Fitting a Minibinder to the Helical Face of a Phage Tail Assembly Chaperone

A protein surface that mixes hydrocarbon with charge poses a double problem: a partner must cover the nonpolar side chains without stranding their charged neighbours away from water. The site considered here, on a tail assembly chaperone from an unclassified Caudoviricetes phage, was such a surface, with leucines, isoleucines and a phenylalanine lying among aspartates and arginines. All structures and verdicts on binding below came from computation, not from experiment.

The target sequence was: MGAAEEIRRAGLKLRRAYRRASGANWSVAVEKTPEDDLVIGVVDENDELVMGDCVGNSENWIQDEDAEFIALMDPAFAKTVVDLLDIAEYSIDRLGESDPLIEKIAGIARKINEEKK

The starting binder, of 65 residues, was: MKEPIIILAQLVIPLFSKLSEQFFRKDPDDLEEFISKKQSVRENGSEEDAEELIRFTKDYLEKNQ

The two are predicted to dock like this:
């Protein structure tokens, strides 16, 4: 599969993903359990829960650092990655698929296209 | 540590710079705008500047396909 097709495929995959996700901008939020404990979660721009447990189940608590990473990888970021992929795709006709920058971006696209189990 | 959007902009800058020599020969105002946005990202490193650079580049390439 050539660089152009890898880039196009990754863009479609990310578009499908961020269009189905909650909101666009995620942030870390602190929530209070019924037992008055403070738990960390991820919310969207409407303060709707993206990740975390409203019922305070300790088995579902996430680490502070993981919540921060999850909030960083929000739909708005994914949309920007798609913009980069589109820029690369538009550039291939003029630079060629063997251009080092195109190859680097195609490498990113291949990581996005990888199946995970 | 730099924000992920700024890292993406740092990939866009060299990619579009290679193209700019061919596109901007006829459009000096667009070249000046690209240079200004590139400089703003490199000097300030703000997320907003990075997003604007990426959007400018994508819009320009879409218009000039």

The binder's first helix ran along the target from Leu72 and Phe77 to Leu95 and Leu101, while its third helix lay against target Asp83, Asp86, Ile87 and Tyr90. All mutations were in the binder, and each mutant was compared with the working design, the best one up to that point.

The first mutant, Ile5Met + Gln22His + Asn64Met, was predicted to bind worse. Ile5 had grazed target Phe77 and Thr80, Gln22 had grazed target Arg94, and Asn64 had made a backbone hydrogen bond to that arginine. The mutant could not be placed reliably on the target, so the responsible change was unclear.

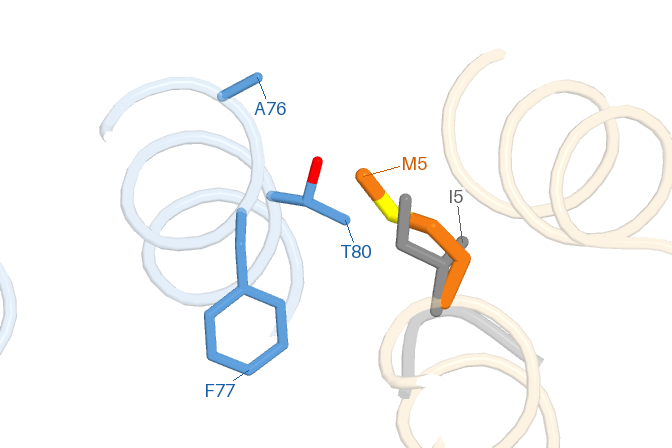
Ile5Met near target Ala76, Phe77 and Thr80, with the old side chain in gray, the new one in orange and target residues in blue. Dashes in these pictures mark polar contacts in a single prediction; only those that persist from model to model count as bonds in the text.

Phe34Tyr left predicted binding about the same. Phe34, in the second helix, had no lasting contact with the target, so an added hydroxyl plausibly mattered little, although the mutant's modelled position was uncertain. The starting design was retained.

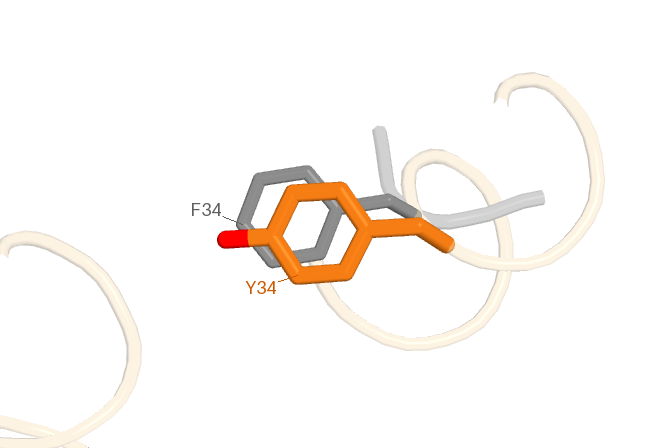
Phe34Tyr, with no target residue close enough to be drawn.

Pro14Glu + Phe24Ile was predicted to bind better and became the working design. Pro14 had rested against target Leu101, which Glu14 only brushed, and neither residue at position 24 engaged the target. Nearby, binder Leu11 reached target Lys104 and binder Leu15 reached Ile105, while binder Glu62 lost its hold on Tyr90. Proline lacks the amide hydrogen needed for helical hydrogen bonding, so its removal may have let the first helix settle, but the mutations were not tested separately.

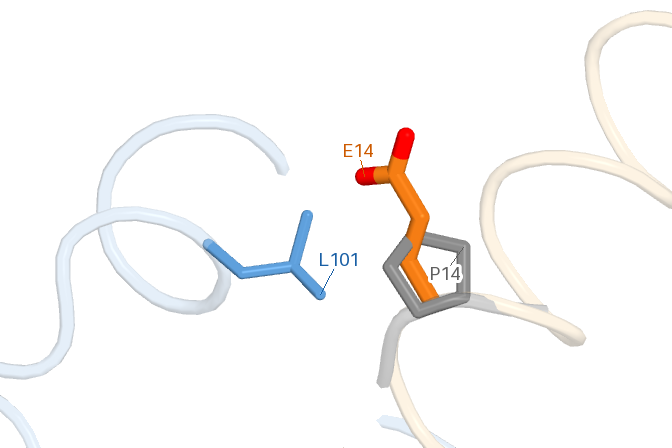
Pro14Glu beside target Leu101.

With Leu19Phe, the binder was predicted to bind worse. The ring met the same target residues as the leucine, Ser91, Arg94 and Leu95, and binder Glu62 regained contact with Tyr90. These contacts did not explain the decline, though a rigid ring may have fitted less comfortably than a smaller, flexible chain. Leu19 stayed.

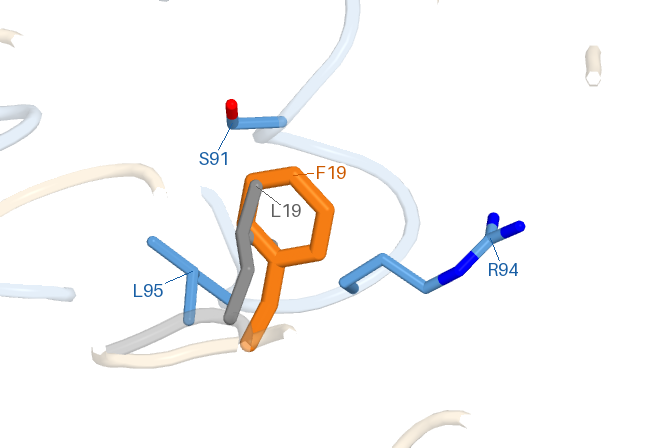
Leu19Phe among target Ser91, Arg94 and Leu95.

Ile5Tyr + Leu15Pro + Gln65Asn was predicted to bind far worse, and gave no dependable model of the complex. Ile5 had touched target Thr80 and Gln65 target Tyr90, while Leu15 had nestled among target Ile87, Ala88, Leu101 and Ile105. Proline was the likeliest cause, since it would both withdraw that nonpolar side chain and strain the helix.

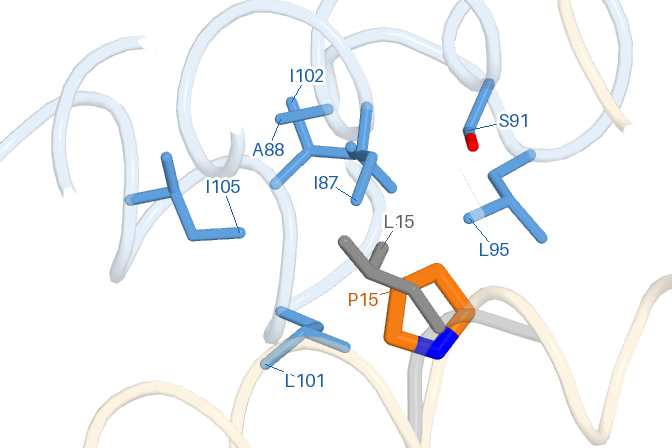
Leu15Pro with target Ile87, Ala88, Ser91, Leu95, Leu101, Ile102 and Ile105.

Met1Ser made no appreciable difference to predicted binding and was not adopted. The terminal methionine had no stable partner, and serine merely skimmed target Leu72. Elsewhere, binder Ile54 left target Thr80, and binder Arg55 moved away from the like charge of target Lys79.

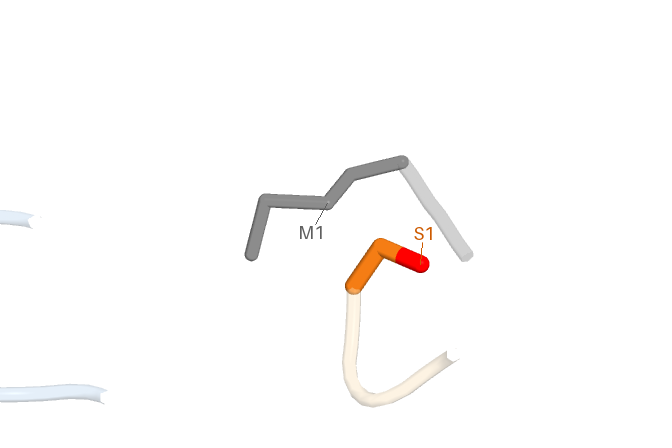
Met1Ser, with the old binder laid onto the new pose and no target residue near enough to be drawn.

The mutant Leu15Trp + Gln22Glu + Thr57Ile was predicted to bind much worse. Gln22 had lightly touched target Arg94 and Leu95, and Thr57 had leaned on target Ile87. Tryptophan may have been too bulky for the nonpolar hollow occupied by Leu15, but without a trustworthy pose this remained an inference.

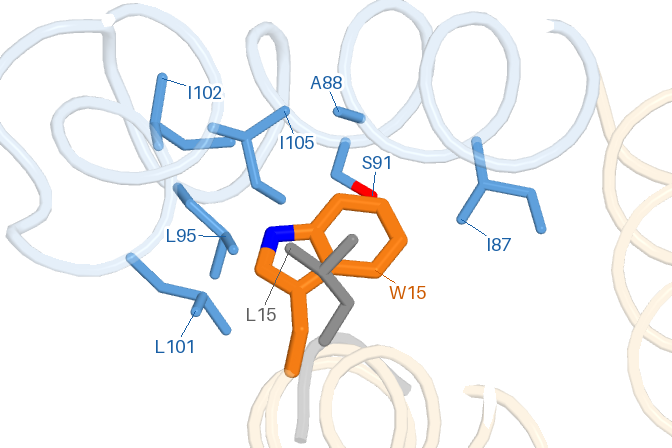
Leu15Trp, laid onto the earlier design's pose, with target residues including Ile87, Ala88, Leu101 and Ile105.

For Leu15Gln + Lys58Met, predicted binding was far worse, and the binder's placement was again uncertain. Glutamine put a polar amide where leucine had met hydrocarbon. Methionine removed the charge with which Lys58, despite the nearby target Arg15, had formed salt bridges to target Asp83 and Asp86. Either change could have been costly.

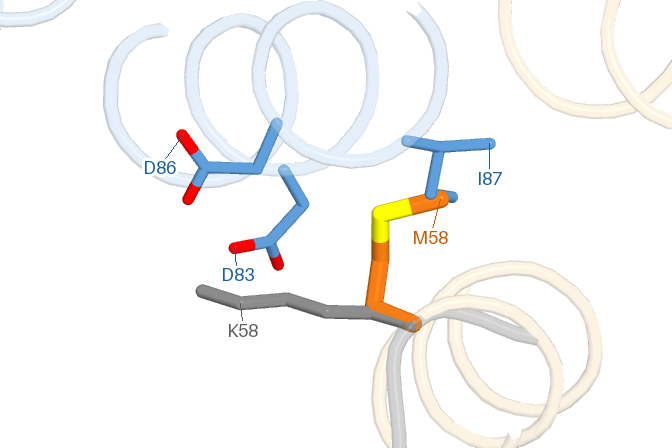
Lys58Met, laid onto the earlier design's pose, with target Asp83, Asp86 and Ile87.

Phe23Glu + Lys58Asn was predicted to bind far worse and yielded no reliable complex. Phe23 had lain against target Arg94, and glutamate gave up its broad aromatic surface. Asparagine was neutral and too short to mimic Lys58, which had covered target Ile87 as well as pairing with the aspartates. The result suggested a need for that lysine, without isolating it.

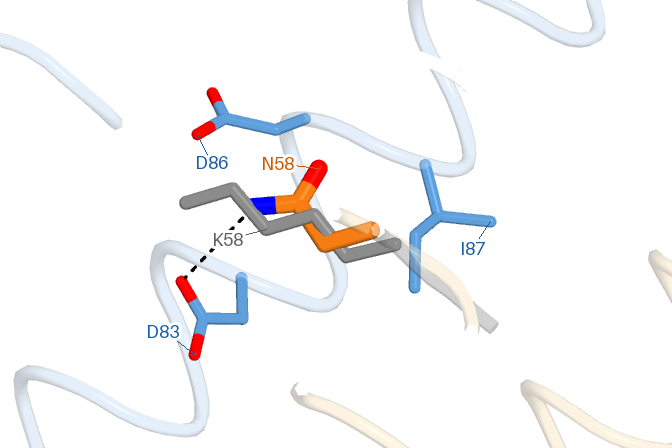
Lys58Asn near target Asp83, Asp86 and Ile87.

Thr57Val was predicted to bind better. Both side chains, nearly identical in shape, rested on target Ile87, but valine has a methyl group where threonine has a hydroxyl. The gain probably came from facing hydrocarbon with hydrocarbon, sparing a polar group the loss of its water. Val57 entered the working design.

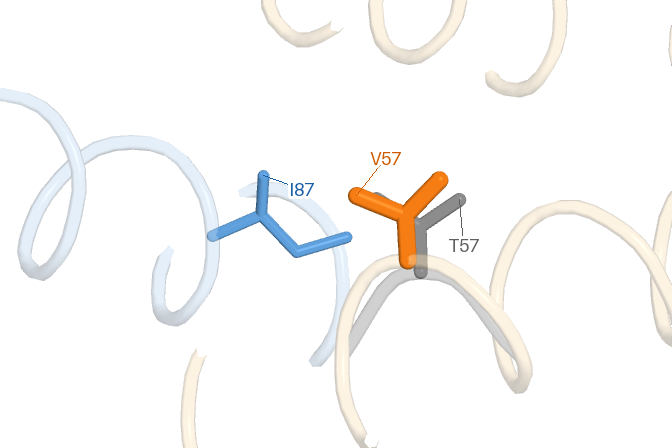
Thr57Val against target Ile87.

Lys2Trp + Leu15Tyr produced a design predicted to bind much worse, with no credible pose. Lys2 had only grazed target Leu72, so suspicion fell mainly on position 15, where tyrosine brought both a large ring and a hydroxyl to a close nonpolar contact.

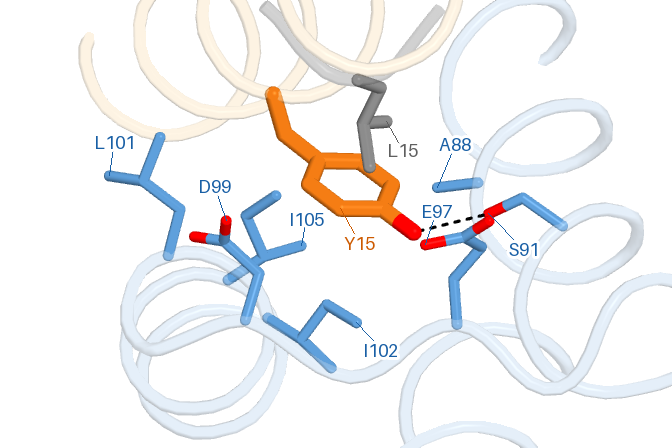
Leu15Tyr with target Ala88, Ser91, Glu97, Asp99, Leu101, Ile102 and Ile105.

Glu3Ser + Ile5Tyr + Glu32Ala was predicted to bind better, and all three mutations were carried forward. Positions 3 and 32 had no persistent target contact before or after. Whereas Ile5 had touched target Thr80, Tyr5 lay against both Thr80 and Phe77 and hydrogen-bonded to the Phe77 backbone. Binder Arg55 also gained a salt bridge to target Asp83. Tyrosine was the most visible contributor, though removing two glutamates may also have helped against an acidic target. Its earlier appearance alongside Leu15Pro showed how a companion mutation can obscure a potentially useful one.

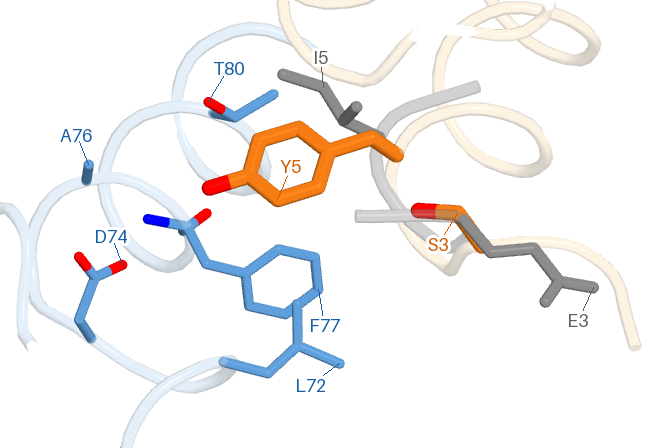
Ile5Tyr and Glu3Ser with target Leu72, Asp74, Ala76, Phe77 and Thr80.

The pair Met1Ser + Glu51Ile was predicted to bind better and became the working design. Ser1 made no steady contact. Glu51 had skimmed target Ala76 and Thr80, Ile51 skimmed only Thr80, and binder Glu62 now approached the like charge of target Asp86. The contacts offered no clear explanation. Because Met1Ser alone had been neutral in an earlier background, replacing the charge at position 51 seemed the likelier source.

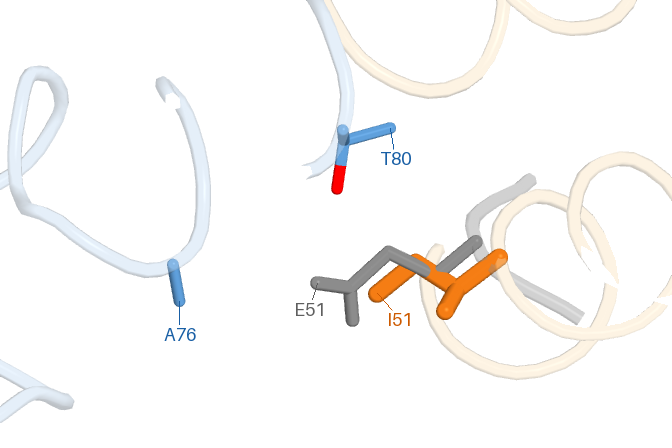
Glu51Ile near target Ala76 and Thr80.

Leu19Gln was predicted to bind about as well as the working design, which was retained. Glutamine lost leucine's contact with target Leu95, but stayed against Arg94 and hydrogen-bonded to Ser91. Binder Gln22 and Asn64 also engaged target Arg94. At this partly polar spot, the new interactions apparently offset the lost nonpolar one.

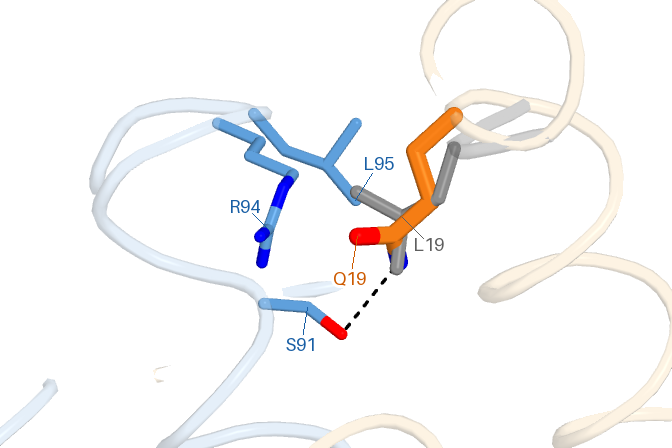
Leu19Gln among target Ser91, Arg94 and Leu95.

After Val12Ala, predicted binding was essentially unchanged. Valine had pressed against target Ile87, whereas alanine only brushed Ile87 and Leu84. Binder Leu8 gained contact with target Leu84, perhaps compensating for the smaller side chain. Val12 was kept.

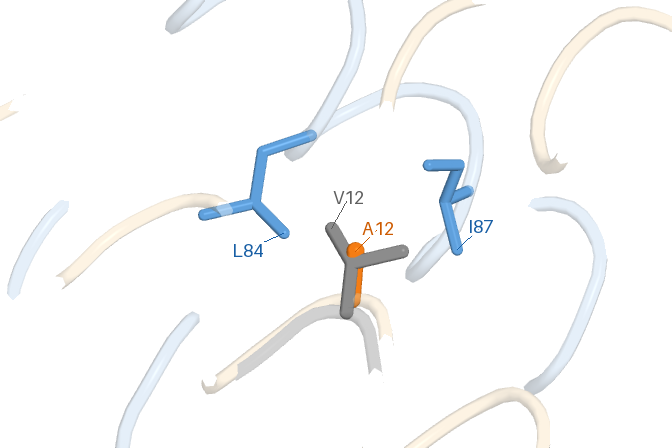
Val12Ala near target Leu84 and Ile87.

Glu52Asp had no notable effect on predicted binding and was set aside. It shortened a third-helix side chain while preserving its charge, and neither form held on to the target.

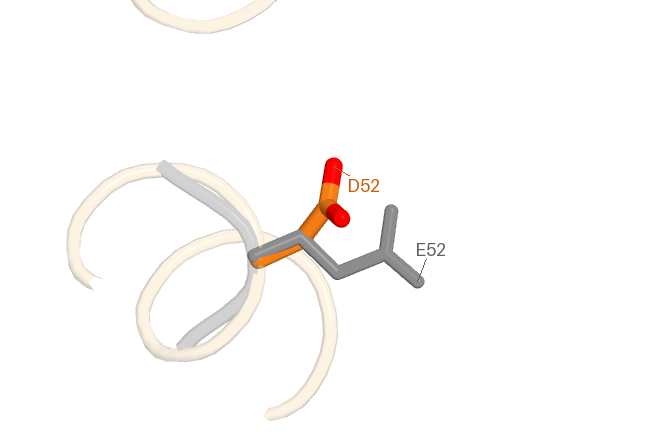
Glu52Asp, with no target residue close enough to be drawn.

Tyr5Phe + Leu19Pro was predicted to bind far worse. Phe5 still lay against target Phe77 and Thr80 and added Ala76, but without a hydroxyl it lost the hydrogen bond to the Phe77 backbone. Pro19 gave up all of leucine's contacts with target Ser91, Arg94 and Leu95 and probably distorted the helix. The value of the hydroxyl could not be separated from that disruption.

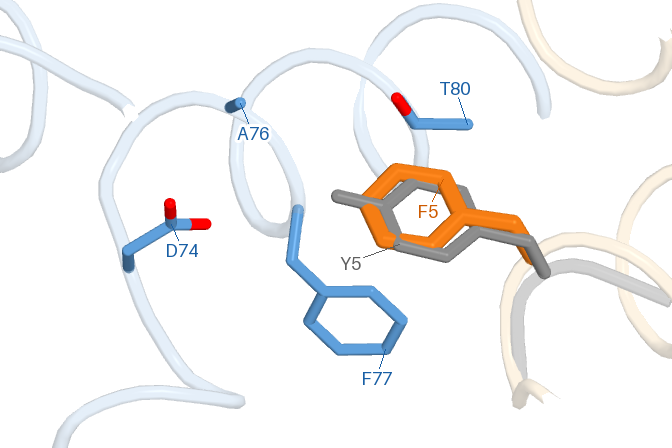
Tyr5Phe with target Asp74, Ala76, Phe77 and Thr80.

With Arg25Lys + Ile35Leu + Glu43Lys, predicted binding stayed roughly level, and the working design stood. These loop and second-helix positions lay off the interface in both versions. Binder Glu62 drew away from target Asp86, but easing that repulsion brought no evident benefit.

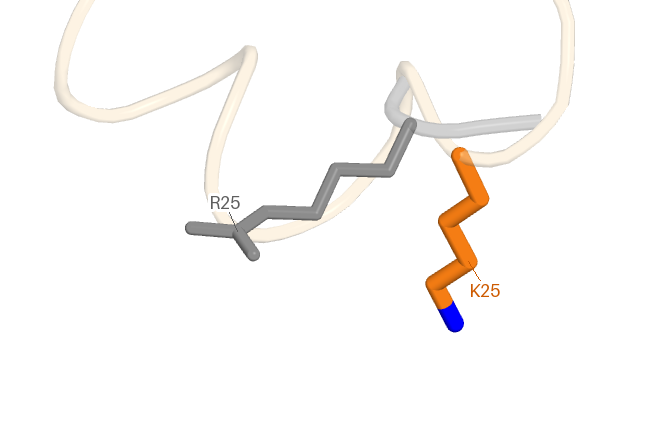
Arg25Lys, with no target residue within drawing range.

Glu14Asp + Leu15Phe + Leu19Arg was predicted to bind much worse. Asp14 lost touch with target Leu101. Phe15 kept Leu101 but traded target Ala88 and Ile105 for Ser91 and Leu95. Arg19 kept only Leu95 of its former partners and formed a salt bridge to target Asp99, while binder Lys18 lost its own bridge to that residue. Binder Leu8 also left target Thr80 and Val81. Despite new contacts from binder Leu11, Ile54 and Asn64, the first helix appeared to have shifted into a poorer fit.

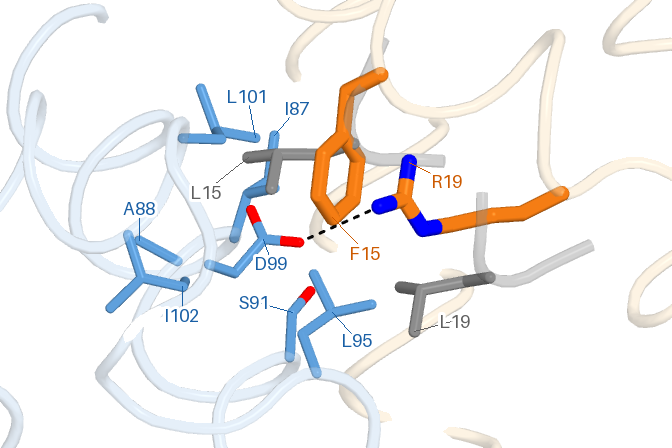
Leu15Phe and Leu19Arg with target Ile87, Ala88, Ser91, Leu95, Asp99, Leu101 and Ile102.

The best design overall therefore carried Met1Ser + Glu3Ser + Ile5Tyr + Pro14Glu + Phe24Ile + Glu32Ala + Glu51Ile + Thr57Val. It was predicted to bind far better than the starting design, and its interface was modelled with confidence.

Its sequence was: SKSPYIILAQLVIELFSKLSEQFIRKDPDDLAEFISKKQSVRENGSEEDAIELIRFVKDYLEKNQ

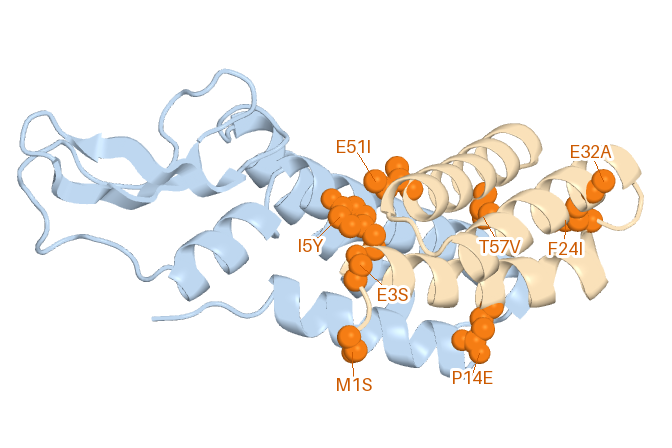
The final complex, with the target in pale blue, the binder in pale orange and the side chains that differ from the start as orange spheres.

For this target, the predictions favored an unbroken first helix laying nonpolar side chains along the site: binder Pro4 and Leu8 near target Phe77, Leu11 on Leu84, and Leu15 among Ala88, Leu101 and Ile105. Every mutant that replaced Leu15, whether with an aromatic residue, glutamine or proline, was predicted to bind far worse, although each carried other changes. Tyrosine at binder position 5 appeared to suit target Phe77 by offering both a ring and a hydrogen bond. Position 19 accepted leucine or glutamine, and position 12 valine or alanine.

On the third helix, the predictions favored nonpolar Val57 against target Ile87, with Leu61 covering Ile87 and Tyr90. The best design also kept binder Lys58 paired with target Asp83 and Asp86, Lys18 paired with Asp99, and Phe23 against Arg94. The changes to avoid, on this computed evidence, were prolines in the middle of the first helix, aromatic bulk at positions 15 and 19, a polar group at 15 and, probably, loss of the positive charge at 58.